How does a small protein grip a surface that offers few hydrogen bonds? The site on this target, a DUF4375 domain-containing protein from Skermanella, is mostly helical and lined with nonpolar side chains, with a few charged ones among them. A binder has to fit the oily contours while accommodating those charges. Every structure and binding effect described here is predicted by computation, not measured.

The target sequence: MSESLLTQAAEPVPEPVSAPAASGADAGALDRATLLSLLGVPDAPDGYCIDCGHGLFDADPVLNHKLHAAGFTPDQAQLVYDLAAERLVPMIQQIAFEFEAEREVARLINHFGGEDTWRETSRQLLAWGRKNLPPAALDGLTTSYDGVVALHRMMTASEPSALRAAASSGPVPGNEEDLHKMMRDPRYWRDRDPALLAKVTEGFRQLYPDRG

The starting design, a 73-residue minibinder: DSSALFNVFLILFVYLYLGGDKDELKKSMKETFDDFGLDFDEFAAKYDDDDEDSEEEMFKNFMRKMYREEFNN

Predicted structure:
């Protein structure tokens, strides 16, 4: 088998394809670029002079590029920005606010160890806050994660020492089933563990508060 | 990244409310969606141009989805 070095060299290098000339683009009528220029469309997208006196956002180079490609006049471009400030920005602000509030609640749920714990703690915080704080102070504290955590610290600092000891020893049972599980623990009935006895006593008090 | 997200919302707003039939805006919107890994034709097929309240809610729901994805970075 002969090696085909000469055959490979025989393939002609194609002449560089000339870019199509702009010839034939004009037939003596107004073309798109000339018509847009007559309507006042700038030569380049950075030629738009947008008035953003509202202060909500600045002119956007990417939007101006797209408006320019679509042939928007300066007045139409300004109208786009005016409508965005009037309609789009309030929608974005509302959605951003909703999302931020959702994240703050998710942080509180994580901080307090679950949705059920958060629900009960939030009830206690509101009851305590309405009793102990001016309404404006309570409203201010309850608008953020940090405010709610601060409110919780205020409430727990004012509670009796027995409740603090129970909290530091672990969760107090929140339902009858958990309470019965604790009473089956040998540390409760055989060893008489003082911390476990306190948890069981507090659990009964929370479930049956009529007995004070 | 929030500037890029605002740009997507701004261009989609212009397309839906001001220029849905302009080929240049449609091309730009496809390019923008591709940059975010989204399918513009799929989004546009779900958009109902006969129901203004439904269209506004679809736009708001799209913005909520993008906010969740951006903040999960």
């Amino acid at each position: 088998m002969s090696e085909s070095l000469l055959t490979q060299a025989a393939e002609p290098v194609p002449e560089p394809v000339s870019a199509p000339a702009a010839s034939g683009a004009d037939a003596g009528a107004l073309d798109r670029a000339t018509l847009l220029s007559l309507l006042g469309v700038p030569d380049a997208p950075d030629g738009y002079c947008i008035d953003c006196g509202h202060g909500l956002f600045d002119a956007d180079p990417v939007l101006n590029h797209k408006l320019h490609a679509a042939g928007f006049t300066p007045d139409q471009a300004q109208l786009v920005y005016d409508l965005a400030a009037e309609r789009l920005v309030p929608m974005i602000q509302q959605i951003a606010f909703e999302f931020e509030a959702e994240r703050e609640v998710a942080r509180l749920i994580n901080h307090f160890g679950g949705e059920d714990t958060w629900r009960e703690t939030s009830r206690q915080l509101l009851a305590w806050g309405r009793k102990n704080l001016p309404p404006a102070a309570l409203d201010g504290l309850t608008t953020s994660y940090d405010g709610v955590v601060a409110l919780h610290r205020m409430m727990t600092a004012s509670e009796p020492s027995a409740l603090r000891a129970a909290a530091s020893s672990g969760p107090v049972p929140g339902n009858e089933e958990d309470l019965h599980k604790m009473m089956r623990d040998p540390r409760y009935w055989r060893d008489r563990d003082p911390a476990l006895l306190a948890k069981v006593t507090e659990g009964f008090r929370q479930l049956y508060p009529d007995r004070g | 990244d929030s500037s890029a997200l605002f740009n997507v919302f701004l261009i989609l707003f212009v397309y839906l409310y001001l220029g849905g039939d302009k080929d240049e805006l449609k091309k730009s919107m496809k390019e923008t969606f591709d940059d975010f890994g989204l399918d513009f034709d799929e989004f546009a097929a779900k958009y109902d141009d006969d129901d203004e309240d439904s269209e506004e809610e679809m736009f708001k729901n799209f913005m909520r989805k993008m906010y969740r994805e951006e903040f999960n970075n």

At the outset, binder helix 1 lies against target Phe57, Leu63, Leu88 and Ile92, helix 4 runs along target Met91, Ile95 and Phe99, and helix 2 reaches target Ala70 and Phe72. All replacements are in the binder, and each variant is compared with the parent, the best design so far.

What do Asp1→Ser + Leu18→Phe do to binding? They greatly improve predicted binding, and this variant becomes the parent. Position 1 has no steady target contact in either form. Phe18, in the loop after helix 1, meets target Val80 and Leu83 as leucine did, while binder Ile11 and Val14 gain contact with target Leu63. The larger ring plausibly fills this nonpolar patch better, though neither replacement is tested alone.

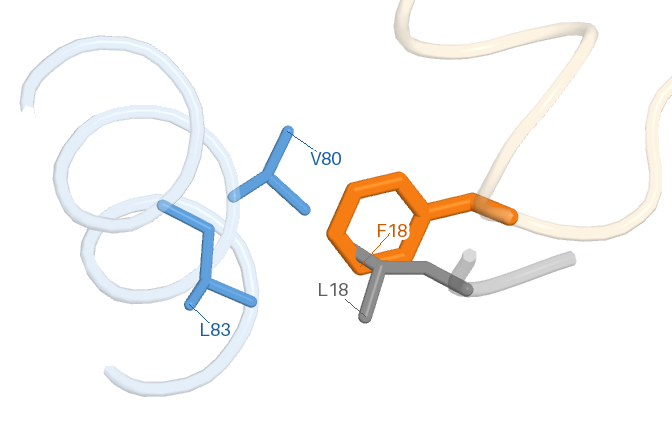
Leu18→Phe beside target Val80 and Leu83, with the old side chain gray, the new one orange and target residues blue. Here and below, any dashes link polar atoms that lie close in one sampled model; only those that persist from model to model count as bonds in the text.

Is the Phe6→Trp + Ile11→Lys + Phe59→Tyr variant a better binder than the parent? No, it is predicted to bind worse. In helix 1, Trp6 keeps its neighbors and adds target Leu56, but Lys11 trades contact with target Val62, Leu63 and Lys66 for a salt bridge to Asp60. In helix 4, Tyr59 loses target Leu88, and the binder shifts. The new charge pair may not repay the lost packing.

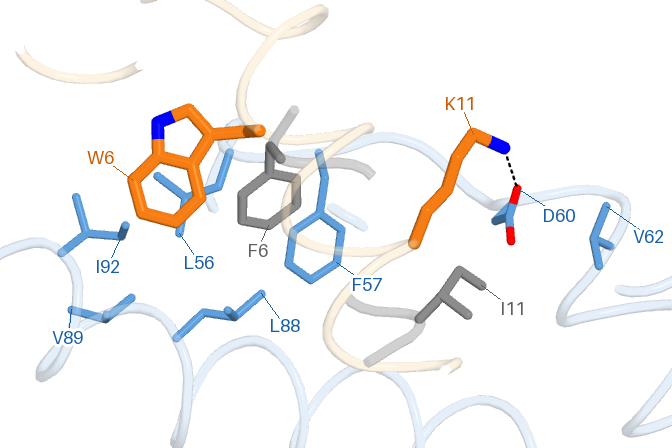
Phe6→Trp + Ile11→Lys among target residues including Leu56, Phe57, Asp60 and Ile92.

In the model, do Phe6→Val + Phe71→Glu tighten or loosen the complex? They loosen it severely. The parent's Phe6 rests against target Phe57 and Ile92, and its Phe71, at the end of helix 4, against target Phe99. The variant cannot be placed reliably, so its contacts are unknown. Shrinking one ring to a short branch and swapping the other for a charge probably sacrifices buried nonpolar surface.

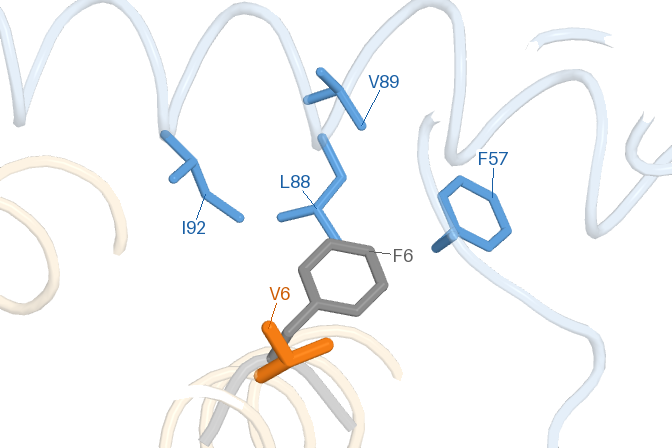
Phe6→Val, laid onto the parent's pose, with target Phe57, Leu88, Val89 and Ile92.

Do Phe9→Trp + Tyr15→His + Tyr17→Asp impair binding? Yes, predicted binding is badly impaired. In the parent, these helix 1 residues respectively touch target Ile92, hydrogen-bond to Lys66 and lean on Met91. No trustworthy arrangement emerges for the variant. Aspartate is a poor helix former and a poor partner for methionine, but its effect cannot be separated from the others.

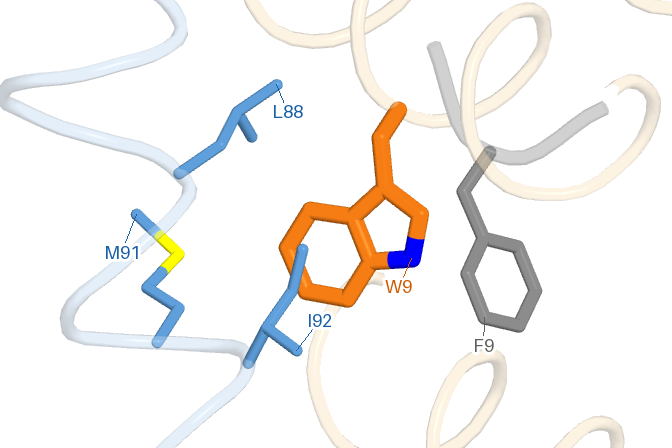
Phe9→Trp with target Leu88, Met91 and Ile92.

How does binding respond to Phe18→His + Arg68→Leu? Computed binding falls sharply, leaving the binder's position uncertain. Histidine brings a polar ring to the loop position that faced target Val80 and Leu83. In helix 4, Arg68 lay against target Phe99 and formed a salt bridge with Glu102, a bond leucine cannot make. Either change could be costly.

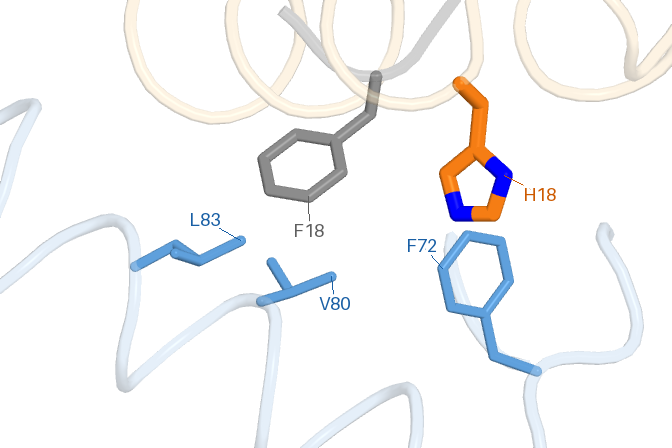
Phe18→His with target Phe72, Val80 and Leu83.

Would you expect Leu10→Glu + Phe71→Lys to beat the parent? The variant is predicted to bind far worse. Leu10, in helix 1, sat against target Leu63 and Leu88, whereas Glu10 lies by target Lys66 and near the like charge of Asp60. The binder moves, and its Phe6 and Phe9 lose their original partners. Lys71 still touches target Phe99, so suspicion falls mainly on the glutamate.

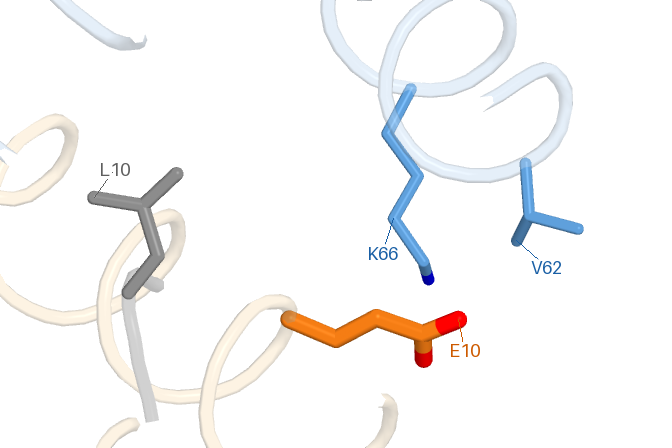
Leu10→Glu near target Val62 and Lys66, with the parent laid onto the new pose.

Is the modelled complex tighter or looser with Phe6→Met + Phe9→Leu + Val14→Ala? It is much looser, with no dependable geometry. In the parent, the two rings share target Ile92, Phe6 also meets target Phe57, and Val14 touches target Leu63 and Val80. All three replacements are nonpolar but smaller, suggesting that helix 1 needs volume and shape as well as oiliness.

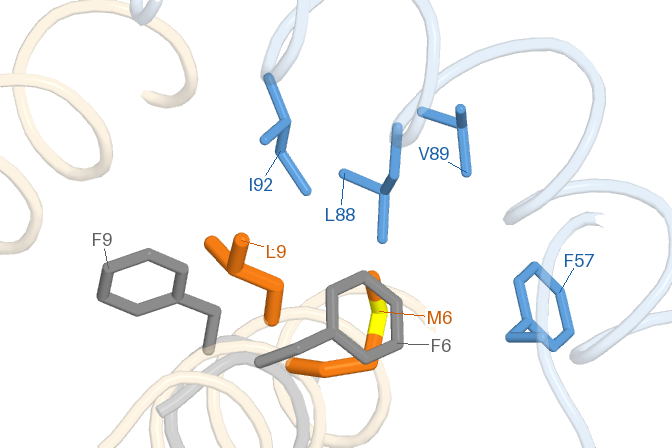
Phe6→Met + Phe9→Leu with target Phe57, Leu88, Val89 and Ile92.

Does binding suffer with Val14→Leu + Phe18→Tyr? Yes, the predicted loss is large. Leu14 retains target Leu63 and Val80, while Tyr18 keeps target Val80 but exchanges Leu83 for Phe72. Binder Ile11 also loses target Leu63. Extra bulk and a hydroxyl may crowd this corner, although such modest contact changes do not fully explain the drop.

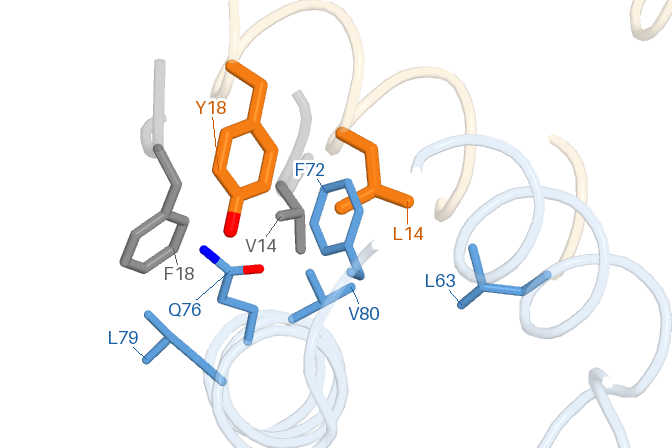
Val14→Leu + Phe18→Tyr near target Leu63, Phe72 and Val80, with the parent laid onto the new pose.

What is the outcome of Phe9→Trp + Tyr15→Phe + Tyr17→Phe? Predicted binding weakens. Trp9 still meets target Ile92, Phe15 lacks the hydroxyl that bonded to target Lys66, and position 17 moves from target Met91 to Leu83. Even a new salt bridge from binder Asp35 to target Lys66 does not offset the decline, and the contacts single out no cause.

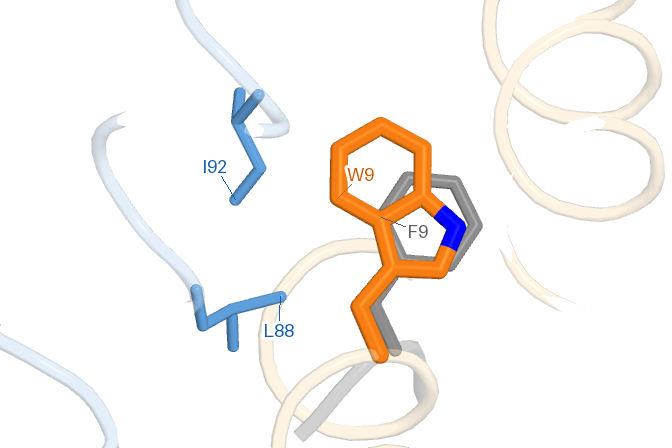
Phe9→Trp with target Leu88 and Ile92.

Do Tyr15→Met + Glu69→Ala + Asn72→Ser make a better binder than the parent? Yes, this variant is predicted to bind better and becomes the new parent. Met15 gives up the hydrogen bond to target Lys66 and only grazes it. Position 69 in helix 4 has no steady contact before or after, and Ser72 in the tail just brushes target Phe99. These contacts leave the gain unexplained, but the hydrogen bond appears dispensable.

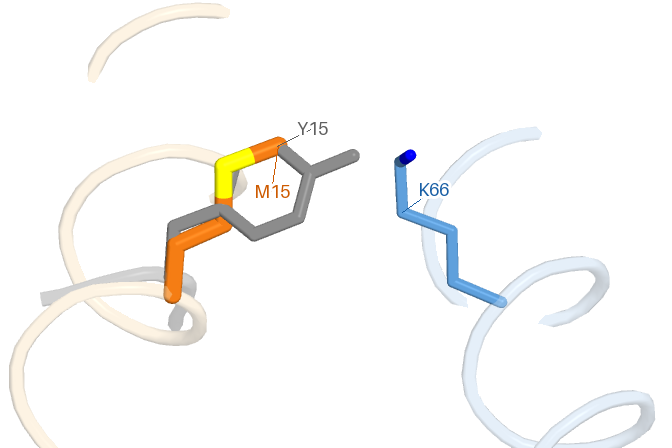
Tyr15→Met beside target Lys66.

Do Ser2→Ala + Phe13→His strengthen or weaken the modelled complex? They weaken it greatly. Position 2 has no steady partner either way, but Phe13, also in helix 1, nestled among target Leu83, Ala84, Arg87 and Leu88. His13 holds none of them, the binder shifts, and its Phe71 leaves target Phe99. A smaller, more polar ring seems ill suited to this largely nonpolar hollow.

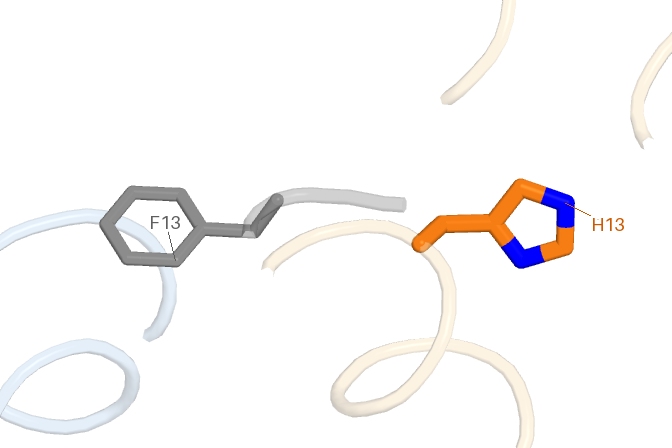
Phe13→His, with the parent laid onto the new pose and no target residue close enough to draw.

Do Ser2→Ala + Ser3→Lys harm binding? No, predicted binding is about the same, and the parent stays. Neither position at the start of helix 1 steadily engages the target before or after, though binder Met15 settles against target Lys66. Since Ser2→Ala is tolerated here, Phe13→His is the likely cause of the previous loss.

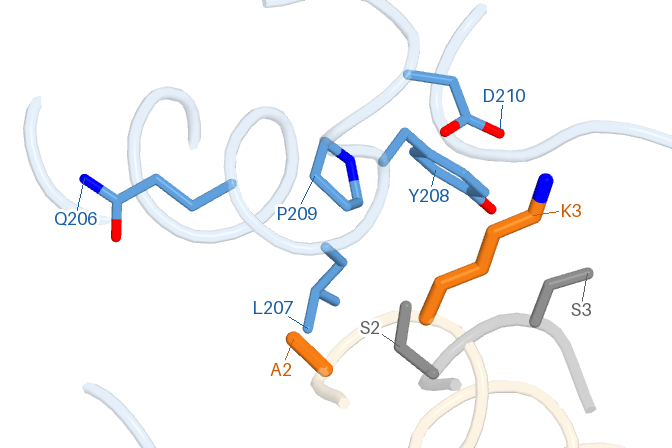
Ser2→Ala + Ser3→Lys with target Gln206, Leu207, Tyr208, Pro209 and Asp210.

What happens to binding with Leu10→Val + Phe18→Met + Phe71→Met? It is predicted to decline. Val10 and Met71 keep their predecessors' partners, while Met18 holds target Leu83 but swaps Val80 for Leu79. The binder slides, and its Ile11, Phe13 and Val14 lose target Val62, Ala84 and Leu63, respectively. Despite some new contacts elsewhere, shorter or more flexible side chains may seat it less snugly.

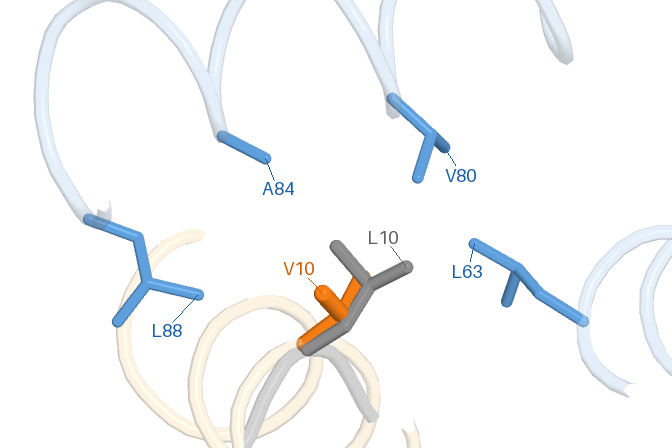
Leu10→Val near target Leu63, Val80, Ala84 and Leu88, with the parent laid onto the new pose.

Does the Lys22→Pro + Leu25→Met + Lys26→Arg variant outperform the parent? No, computed binding is about equal, and the replacements are not kept. Although Lys22 and Leu25 touched the target in the starting design, none of these helix 2 positions does so steadily in the parent or variant. That probably explains why even proline is tolerated.

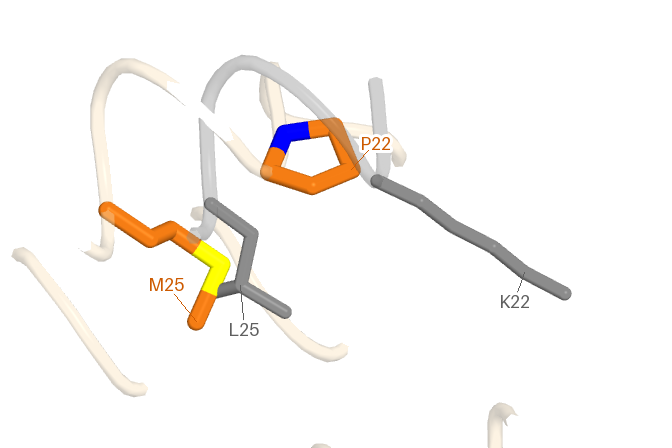
Lys22→Pro + Leu25→Met, with no target residue close enough to draw.

In the model, do Ile11→Leu + Lys60→Ser tighten or loosen the grip? They loosen it. Leu11 retains target Leu63 and Lys66 but loses Val62, and binder Asn7 loses its hydrogen bond to target Asp60. In helix 4, Lys60 rested on target Met91, whereas the short Ser60 merely skims target Ile95. Both isoleucine's branching and lysine's long hydrocarbon stem may contribute to the fit.

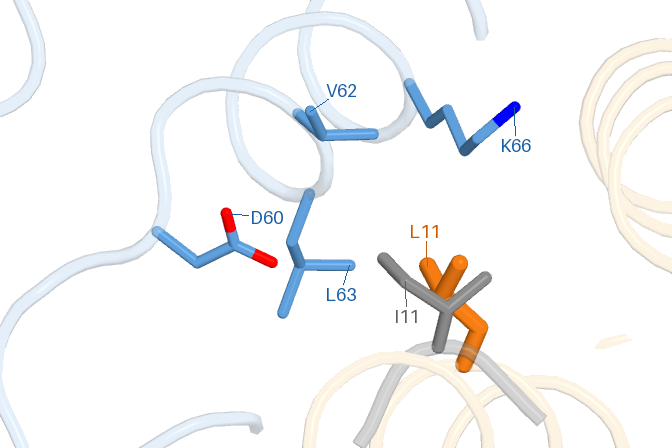
Ile11→Leu with target Asp60, Val62, Leu63 and Lys66.

Is binding impaired by Ile11→Ala + Phe18→Asp + Lys60→Ser? Yes, and heavily so in the prediction. Ala11 and Asp18 have no steady target contacts, Ser60 makes only glancing ones, and the binder shifts. The previous variant shared Ser60 and lost less, so the extra damage probably comes from trimming position 11, putting a charge at position 18, or both.

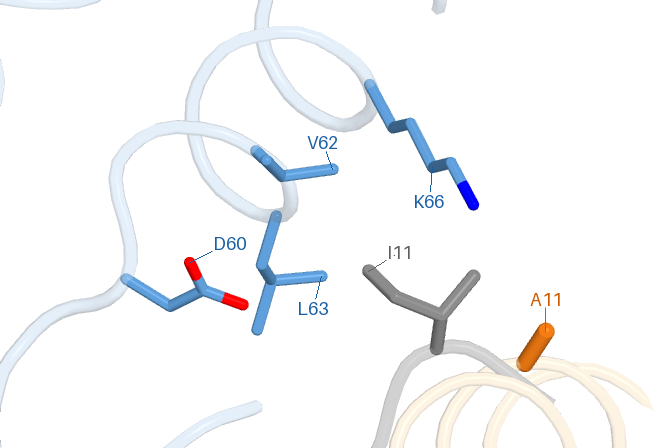
Ile11→Ala with target Asp60, Val62, Leu63 and Lys66.

How does the binder fare with Phe6→Ile + Phe71→Tyr? Its predicted binding is weaker. Ile6 keeps target Ile92 but no longer reaches Phe57, and binder Phe13 loses target Leu83. Tyr71 stays against target Phe99. The missing ring-to-ring contact at position 6 is a plausible cause, though tyrosine's hydroxyl could also matter.

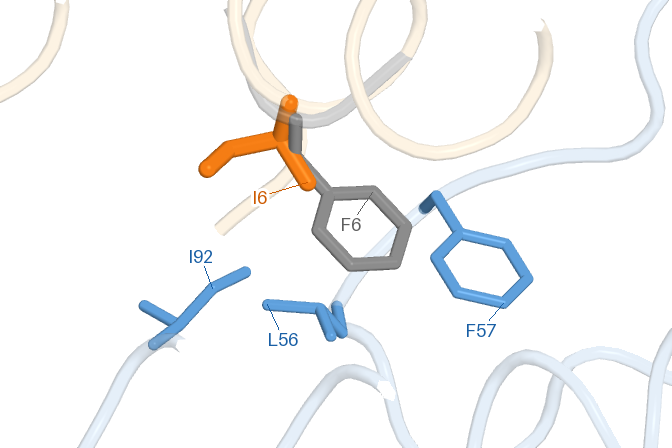
Phe6→Ile near target Leu56, Phe57 and Ile92, with the parent laid onto the new pose.

Is Phe6→Tyr + Leu10→Glu an improvement on the parent? No, it is predicted to bind far worse, and its placement is too uncertain to read contacts. It adds a hydroxyl to the ring that faced target Phe57 and Ile92, and a charge where leucine met target Leu63 and Leu88. Both variants carrying Glu10 fare very poorly, consistent with the cost of stripping water from a carboxylate.

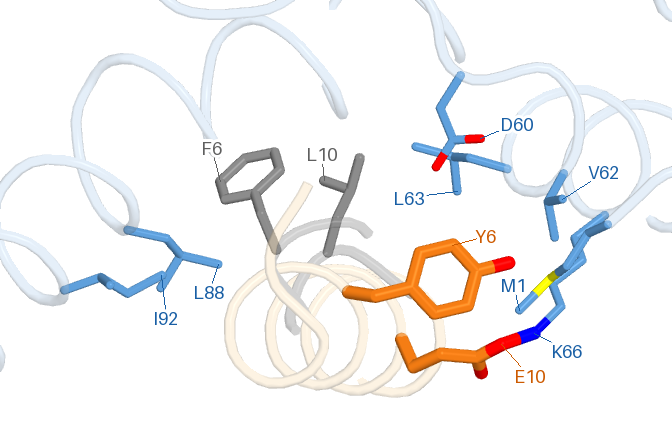
Phe6→Tyr + Leu10→Glu among target residues including Asp60, Leu63, Leu88 and Ile92.

The best design overall carries Asp1→Ser + Tyr15→Met + Leu18→Phe + Glu69→Ala + Asn72→Ser. It is predicted to bind far better than the starting design, with a confidently modelled interface.

Its sequence: SSSALFNVFLILFVMLYFGGDKDELKKSMKETFDDFGLDFDEFAAKYDDDDEDSEEEMFKNFMRKMYRAEFSN

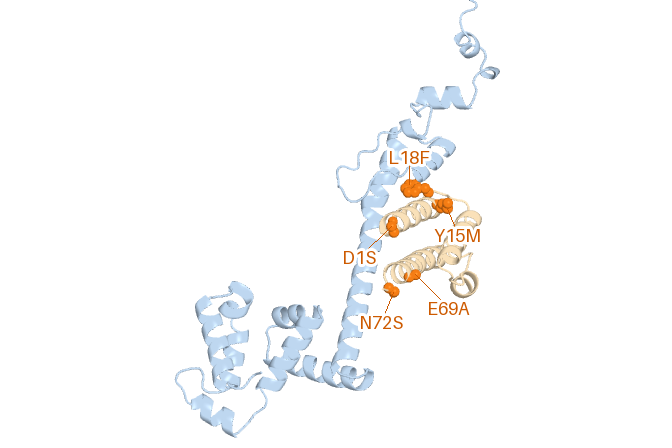
The whole final complex, with the target pale blue, the binder pale orange and side chains that differ from the start as orange spheres.

What does this target want from a binder? The predictions favor a closely fitted nonpolar face built from helices 1 and 4. On helix 1, that means phenylalanines at 6 and 9 over the target's Phe57 and Ile92 patch, leucine at 10 against target Leu63 and Leu88, and phenylalanine at 13 in the hollow between target Leu83 and Leu88. The branched binder residues Ile11 and Val14 flank target Leu63, and phenylalanine at loop position 18 covers target Val80 and Leu83.

On helix 4, the favored design lays Phe59, Lys60, Met63, Tyr67 and Phe71 along the target's strip from Leu88 to Phe99. Its polar links join binder Asn7, Arg64 and Arg68 to target Asp60, Glu98 and Glu102, respectively. The start of helix 1 and the sampled helix 2 positions appear more forgiving.

Because replacements came in groups, individual preferences remain inferences. Still, the predictions argue against acidic side chains at 10 or 18, histidine at 13 or 18, and smaller side chains at 6. Extra bulk is no sure remedy either, since variants with tryptophan at 6 or 9, or with leucine at 14 plus tyrosine at 18, also lose ground. They favor nonpolar side chains sized to each patch, with charges kept to the edges of the interface.